The binding site on the Knr4/Smi1-like domain-containing protein from Bacillales posed a problem of mixed chemistry: aromatic and aliphatic side chains lay among charged and polar ones, so a binder had to cover the former while satisfying the latter. The binder was a 119-residue nanobody (VHH). All structures and binding effects described here were computed rather than measured.

Target sequence: MEIQKESIIYPIPDKNLITRVEESFEIKFPIDFTDFILKNNGAVPITGFFQYKSNRYVVDRFLCLLDNPGENDRGMYDIKVVFSQLDERIISDEDSTGAELVPFTALFAGNFVCLDYSESKTNPTICIWYNEDSGEFEPVTEKIADNVNDFLSMLEE

Starting nanobody: QWQLVESGGGLVQAGGSLRLSCTASGFTFSESSFGWYRQTAGNEREWVAFINPLGGTIYADSVKGRFTISRDNAKNTVYLQMNSLKPEDTAVYYCATNPFTLETPGVYWGQGTPVTVSS

This is the structural model for those sequences.
Amino acid sequence: MEIQKESIIYPIPDKNLITRVEESFEIKFPIDFTDFILKNNGAVPITGFFQYKSNRYVVDRFLCLLDNPGENDRGMYDIKVVFSQLDERIISDEDSTGAELVPFTALFAGNFVCLDYSESKTNPTICIWYNEDSGEFEPVTEKIADNVNDFLSMLEE
Amino acid sequence: QWQLVESGGGLVQAGGSLRLSCTASGFTFSESSFGWYRQTAGNEREWVAFINPLGGTIYADSVKGRFTISRDNAKNTVYLQMNSLKPEDTAVYYCATNPFTLETPGVYWGQGTPVTVSS
């Protein structure tokens, strides 16, 4: 997995920001995700293509974590901002608190690769959330990997 | 406020060439990804090509080697250069984008430009 280094979004998140986001979403980020975000915060991958089953997918960019996204020229790529914009279409139960799906990679056609916490708040799997097929409180997803490192190994030129 | 406008379609003989243009306004062009899709009557839109903000490109197998997607950030325009055209390339061609600079994430489509390749 290779990125355009000039596309990294600064400042890089610190431990306090990561902890506050975990508290806000009521989840725990796995170590491979935190390692990924610290190295590649909001970057555009050179290896921006992957296949799953018979389908091809195109990565627009990775999302980022920012302390003050409203004060950053790249704040539209913040995970919490994107989560808020997807709103009820990324949530399966209107009565639940926290997050079940946390978007971290933007795909072309408005789809996102997400951490999927539906079965565990500490050990998520990786899925695609499908924009066109998802409705309010009816997210449509497809599992593609067991963890972030396995997903990143799928990326190619 | 936002707009995608395709142009450059028309009638061409098999083996010929056309260049399609997609001019964008109402959002930050240089940070947006763009795609070309095509559609024949009674079928779903078929992805053709994609270009990211850094100029990285990928192509559908059916057009690889014949079509080239490119961008000119100064003109807010995406191009699709179509060479060695075949009758199977006959379709309405759509420009598409997914910019985060708009308030709602999603795919934004142009109105399309028809291409007819005669044998």

Numbering is sequential along each chain and follows no antibody scheme. Initially, binder F50 lay against target V58 and F108, and binder F100 against a hydrophobic cluster. Binder E31 and D61 formed salt bridges with target R74 and R56, respectively. Each mutant was made from, and compared with, the best design so far, called the incumbent.

## Mutant 1: L54Y

By the model's reckoning, L54Y in CDR2 gave a far stronger binder than the start. Leucine touched target Q4 and V44; tyrosine kept both and added helix residues E6 and S7. Its longer, hydroxyl-tipped side chain probably suited this partly polar patch. The mutant became the incumbent.

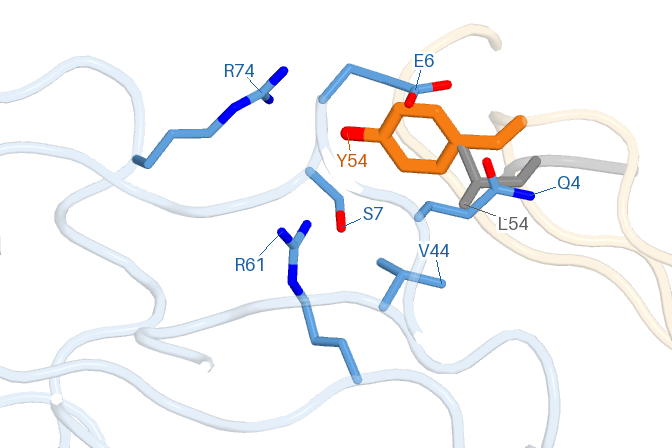
L54Y, with the old side chain gray, the new one orange and target residues, including Q4, E6, S7 and V44, blue. Dashes in these pictures mark polar contacts in a single prediction; some don't hold up in repeat predictions, and the text doesn't count them.

## Mutant 2: S33I

S33I in CDR1 appeared unfavorable to predicted binding. Isoleucine still met target F108 but could not reproduce serine's hydrogen bond to target D60, a likely cause, although several other contacts also shifted. Serine stayed.

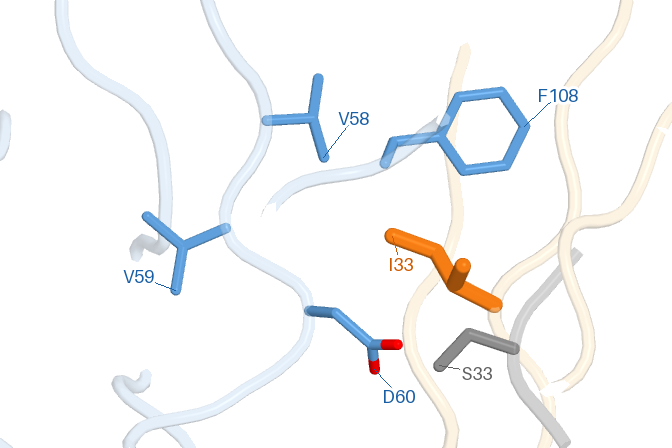
S33I beside target V58, D60 and F108.

## Mutant 3: Y54L and A96V

With Y54L and the CDR3 replacement A96V, predicted affinity was roughly maintained, and the incumbent stood. Leucine reached only target Q4, valine touched target F108 as alanine had, and binder N98 gained a hydrogen bond to the backbone of target A109. Because Y54L reversed a large gain, A96V may have compensated.

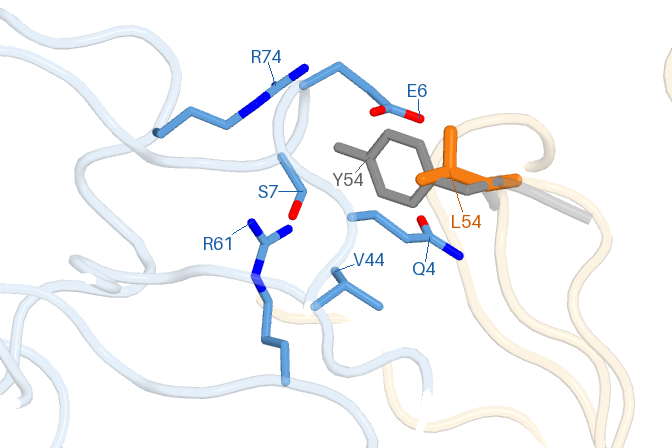
Y54L near target Q4, E6, S7 and V44.

## Mutant 4: F34W

F34W in CDR1 was a downgrade to modelled binding and was dropped. Both rings merely grazed target F108, so the contacts did not explain the loss.

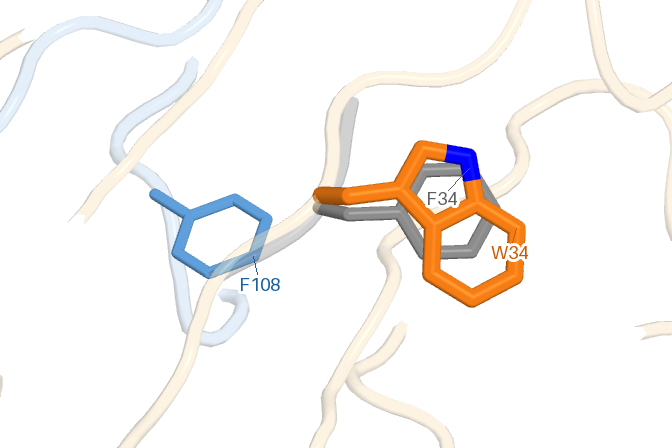
F34W with target F108.

## Mutant 5: F50D and I58L

The CDR2 pair F50D and I58L was classified as strongly affinity-reducing in the prediction and was rejected. F50 had covered target V58 and F108, and I58 target G48 and F49, but the mutant could not be placed reliably. A carboxylate facing nonpolar surface was a plausible cause, though neither replacement was tested alone.

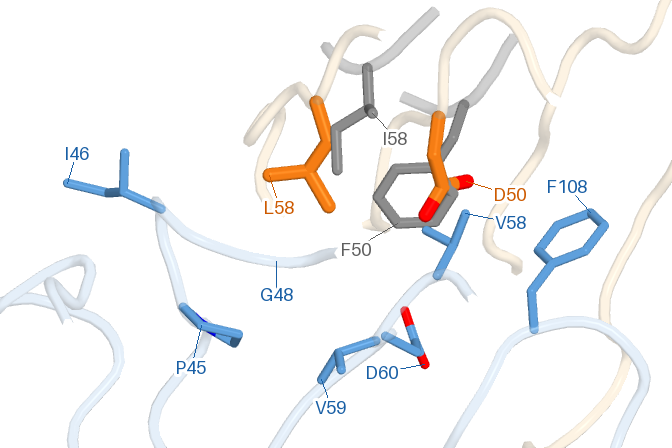
F50D and I58L near target G48, V58, D60 and F108.

## Mutant 6: Y54N and N98L

Against the incumbent, Y54N with N98L in CDR3 was computed to bind far worse, and neither was kept. The nanobody shifted, and N54 exchanged tyrosine's broad packing for hydrogen bonds to target Q4 and the target P45 backbone. Binder N98 had rested on target F108, whereas leucine only brushed nearby residues.

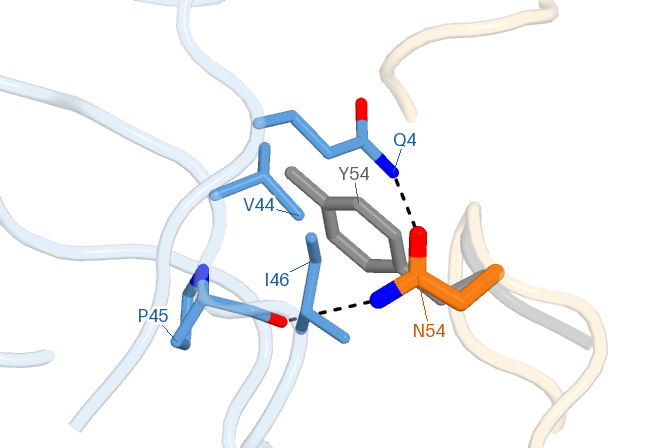
Y54N near target Q4, V44 and P45, with the old binder laid onto the new pose.

## Mutant 7: Y54N

The model rated Y54N alone a far weaker binder, so tyrosine stayed. Asparagine hydrogen-bonded to target Q4 but lost target E6, S7 and V44. A hydrogen bond apparently could not make up for the ring's coverage, and this replacement could have accounted for the previous loss.

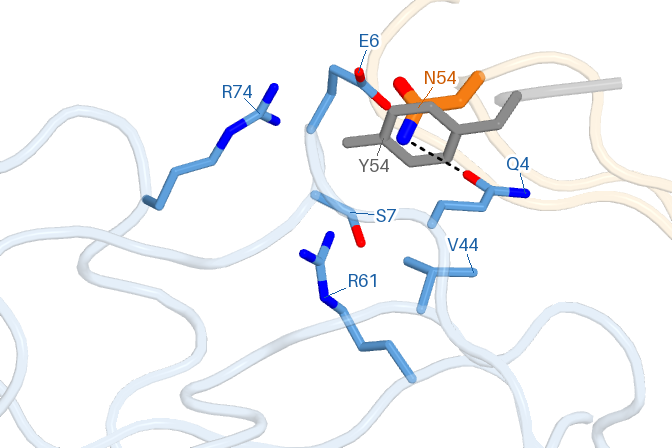
Y54N beside target Q4, E6, S7 and V44.

## Mutant 8: Y59E

Y59E in CDR2 seemed inconsequential for predicted binding and was not adopted. Tyrosine had no consistent target contact in this incumbent, and glutamate only skimmed target R56, suggesting that neither side chain contributed much.

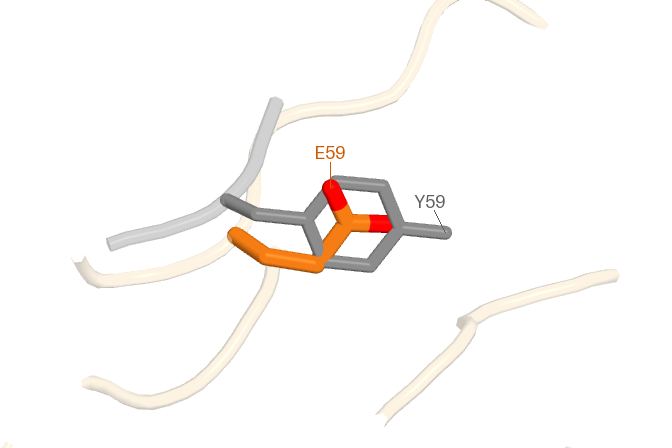
Y59E, with no target residue close enough to be drawn.

## Mutant 9: N52F

With N52F in CDR2, predicted affinity fell sharply, and the mutant was discarded. Asparagine had lightly touched target V44, whereas phenylalanine yielded no dependable binding geometry. The ring may have fitted poorly, but there were no contacts to confirm this.

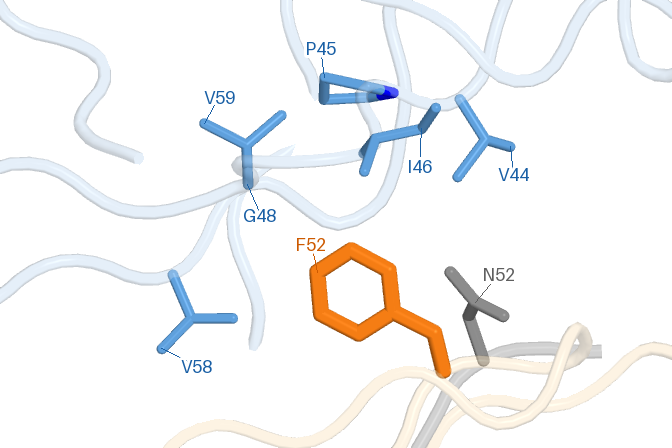
N52F near target V44, P45, I46 and G48.

## Mutant 10: S33F

S33F amounted to a downgrade in computed binding and was not retained. Phenylalanine lay against target V44, D60 and F108 but, like isoleucine, forfeited the hydrogen bond to D60. Extra packing seemed a poor exchange for a hydroxyl that partnered the carboxylate.

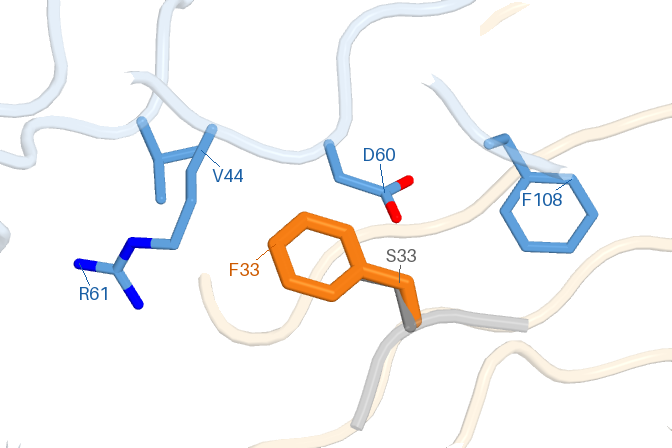
S33F beside target V44, D60 and F108.

## Mutant 11: F50I

The prediction classed F50I as strongly affinity-reducing, and phenylalanine remained. Both side chains contacted target V58 and F108, so lost partners did not explain the result. A flat ring may have fitted them more closely than a smaller, branched chain.

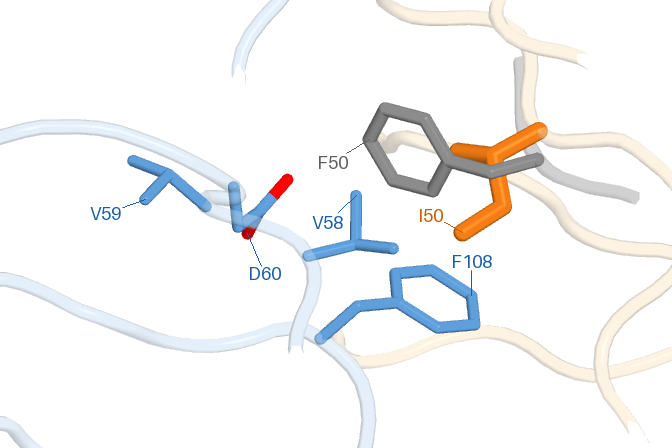
F50I with target V58, D60 and F108.

## Mutant 12: N52M

Relative to the incumbent, N52M was predicted to bind far worse and was set aside. Methionine reached target P45, T47, G48 and F49, but binder Y54 lost target E6 and binder I58 lost target G48. Its new contacts may have come at the expense of its neighbors' fit.

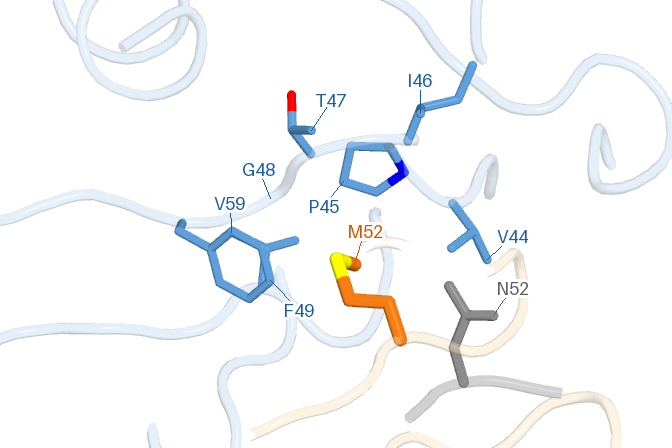
N52M among target P45, T47, G48 and F49.

## Mutant 13: N98Y

By the model's estimate, N98Y made a stronger binder, which became the incumbent. Asparagine had contacted target F108, while tyrosine lay on target A109 and G110. Such small residues leave loop backbone accessible, which probably suited a flat ring. Binder I58 also gained target V58, and binder L102 target G75.

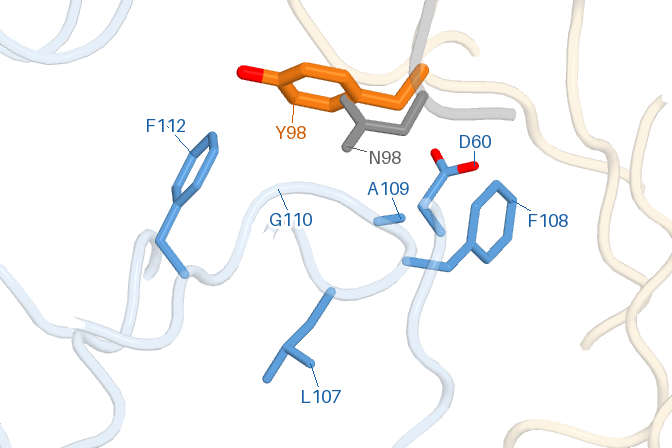
N98Y beside target F108, A109 and G110.

## Mutant 14: S32N and P105T

Together, S32N in CDR1 and P105T in CDR3 appeared favorable to predicted binding, and both were carried forward. Neither residue at position 32 held a lasting target contact, and threonine touched target Q85 less than proline had. However, binder F100 gained target V82, and binder L102 exchanged target M76 for G70. The benefit may have come from CDR3 settling differently, but it could not be assigned to either replacement.

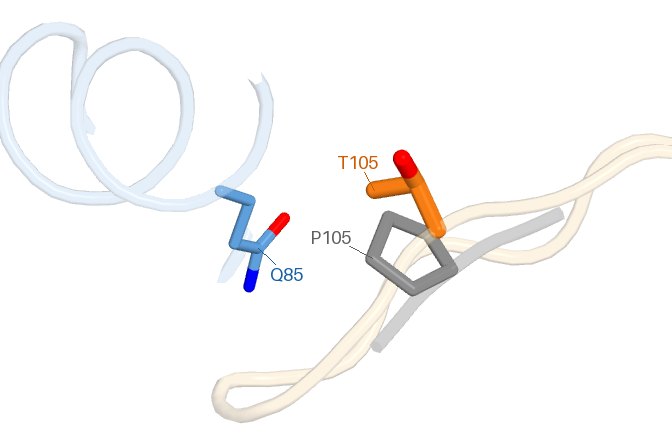
P105T with target Q85.

## Mutant 15: F100L

With F100L in CDR3, modelled affinity decreased, so phenylalanine was kept. Its ring spanned target M76, Y77, V82, A106 and F112, whereas leucine reached only the first two and presumably underfilled this hydrophobic cluster.

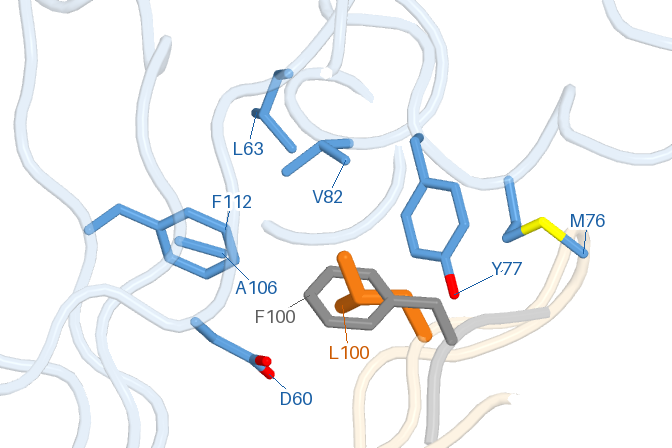
F100L among target M76, Y77, V82, A106 and F112.

## Mutant 16: Y59G and F100L

Y59G with F100L was a predicted downgrade and was not adopted. Leucine again lost target V82, A106 and F112. Glycine preserved the backbone hydrogen bond that Y59 made to target R56 in this incumbent, and binder N52 gained hydrogen bonds to the target backbone at P45 and I46. F100L alone had cost similarly, making it the likelier cause.

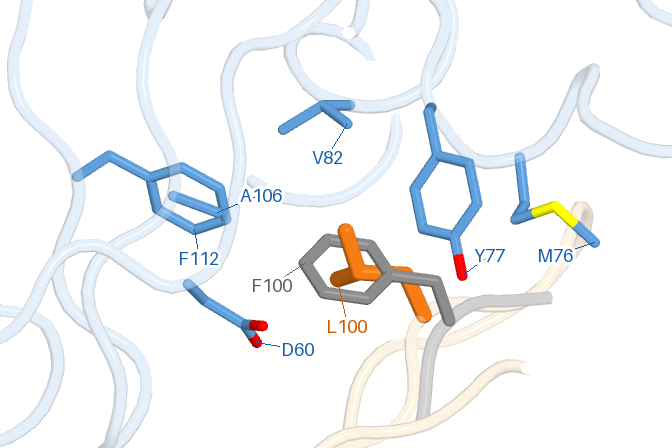
F100L in the double mutant, near target M76, Y77, V82, A106 and F112.

## Mutant 17: Y54V

The model placed Y54V in the affinity-reducing class, and the incumbent stood. Valine retained target Q4 but lost target E6, S7 and V44. Like leucine and asparagine, it seemed too short to span the patch.

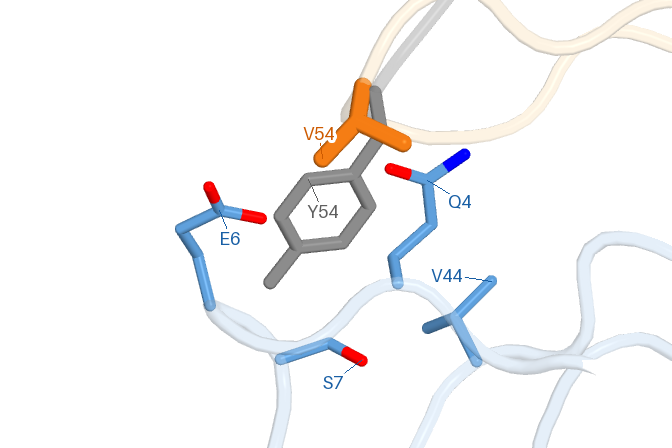
Y54V beside target Q4, E6, S7 and V44.

## Mutant 18: N52D

Compared with the incumbent, N52D was computed to bind worse and was rejected. Aspartate pressed against target V44, where asparagine had only grazed target V44 and P45. As the two are similar in size, bulk could not explain every loss here; the position may have favored a compact, neutral amide near the target backbone.

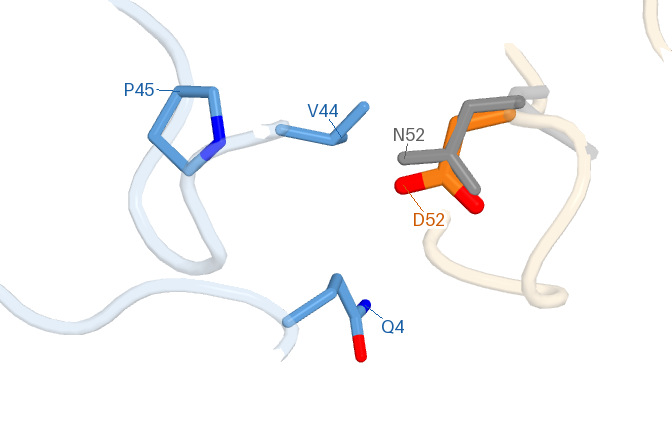
N52D near target Q4, V44 and P45.

## The final design and the target's preferences

The best design was mutant 14, which carried S32N, L54Y, N98Y and P105T. It was predicted to bind far better than the start, with a confidently modelled interface.

Final nanobody: QWQLVESGGGLVQAGGSLRLSCTASGFTFSENSFGWYRQTAGNEREWVAFINPYGGTIYADSVKGRFTISRDNAKNTVYLQMNSLKPEDTAVYYCATYPFTLETTGVYWGQGTPVTVSS

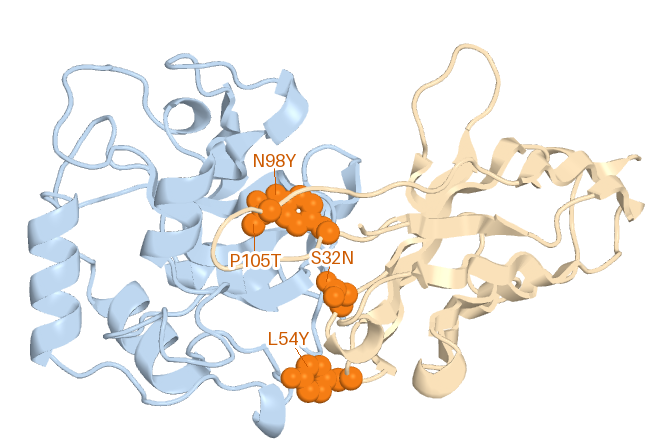
The final complex, with the target pale blue, the binder pale orange and side chains that differ from the start as orange spheres.

The predictions favored aromatic side chains at four binder positions: F50 on target V58 and F108, Y54 across target Q4, E6, S7 and V44, Y98 over target A109 and G110, and F100 in the cluster around target Y77 and F112. They also favored small, neutral polar residues at binder positions 33 and 52, with S33 hydrogen-bonding to target D60. Binder N32 and T105 were supported only as a pair, while position 59 appeared tolerant. The salt bridges from binder E31 and D61 to target R74 and R56 were present in the final design but were never varied.

The predictions argued against smaller, nonaromatic residues at binder positions 50, 54 and 100, hydrophobic bulk at 33 or 52, negative charge at 52, and tryptophan at 34. Additional contacts did not by themselves raise predicted affinity, particularly where they cost a hydrogen bond or a neighbor's packing.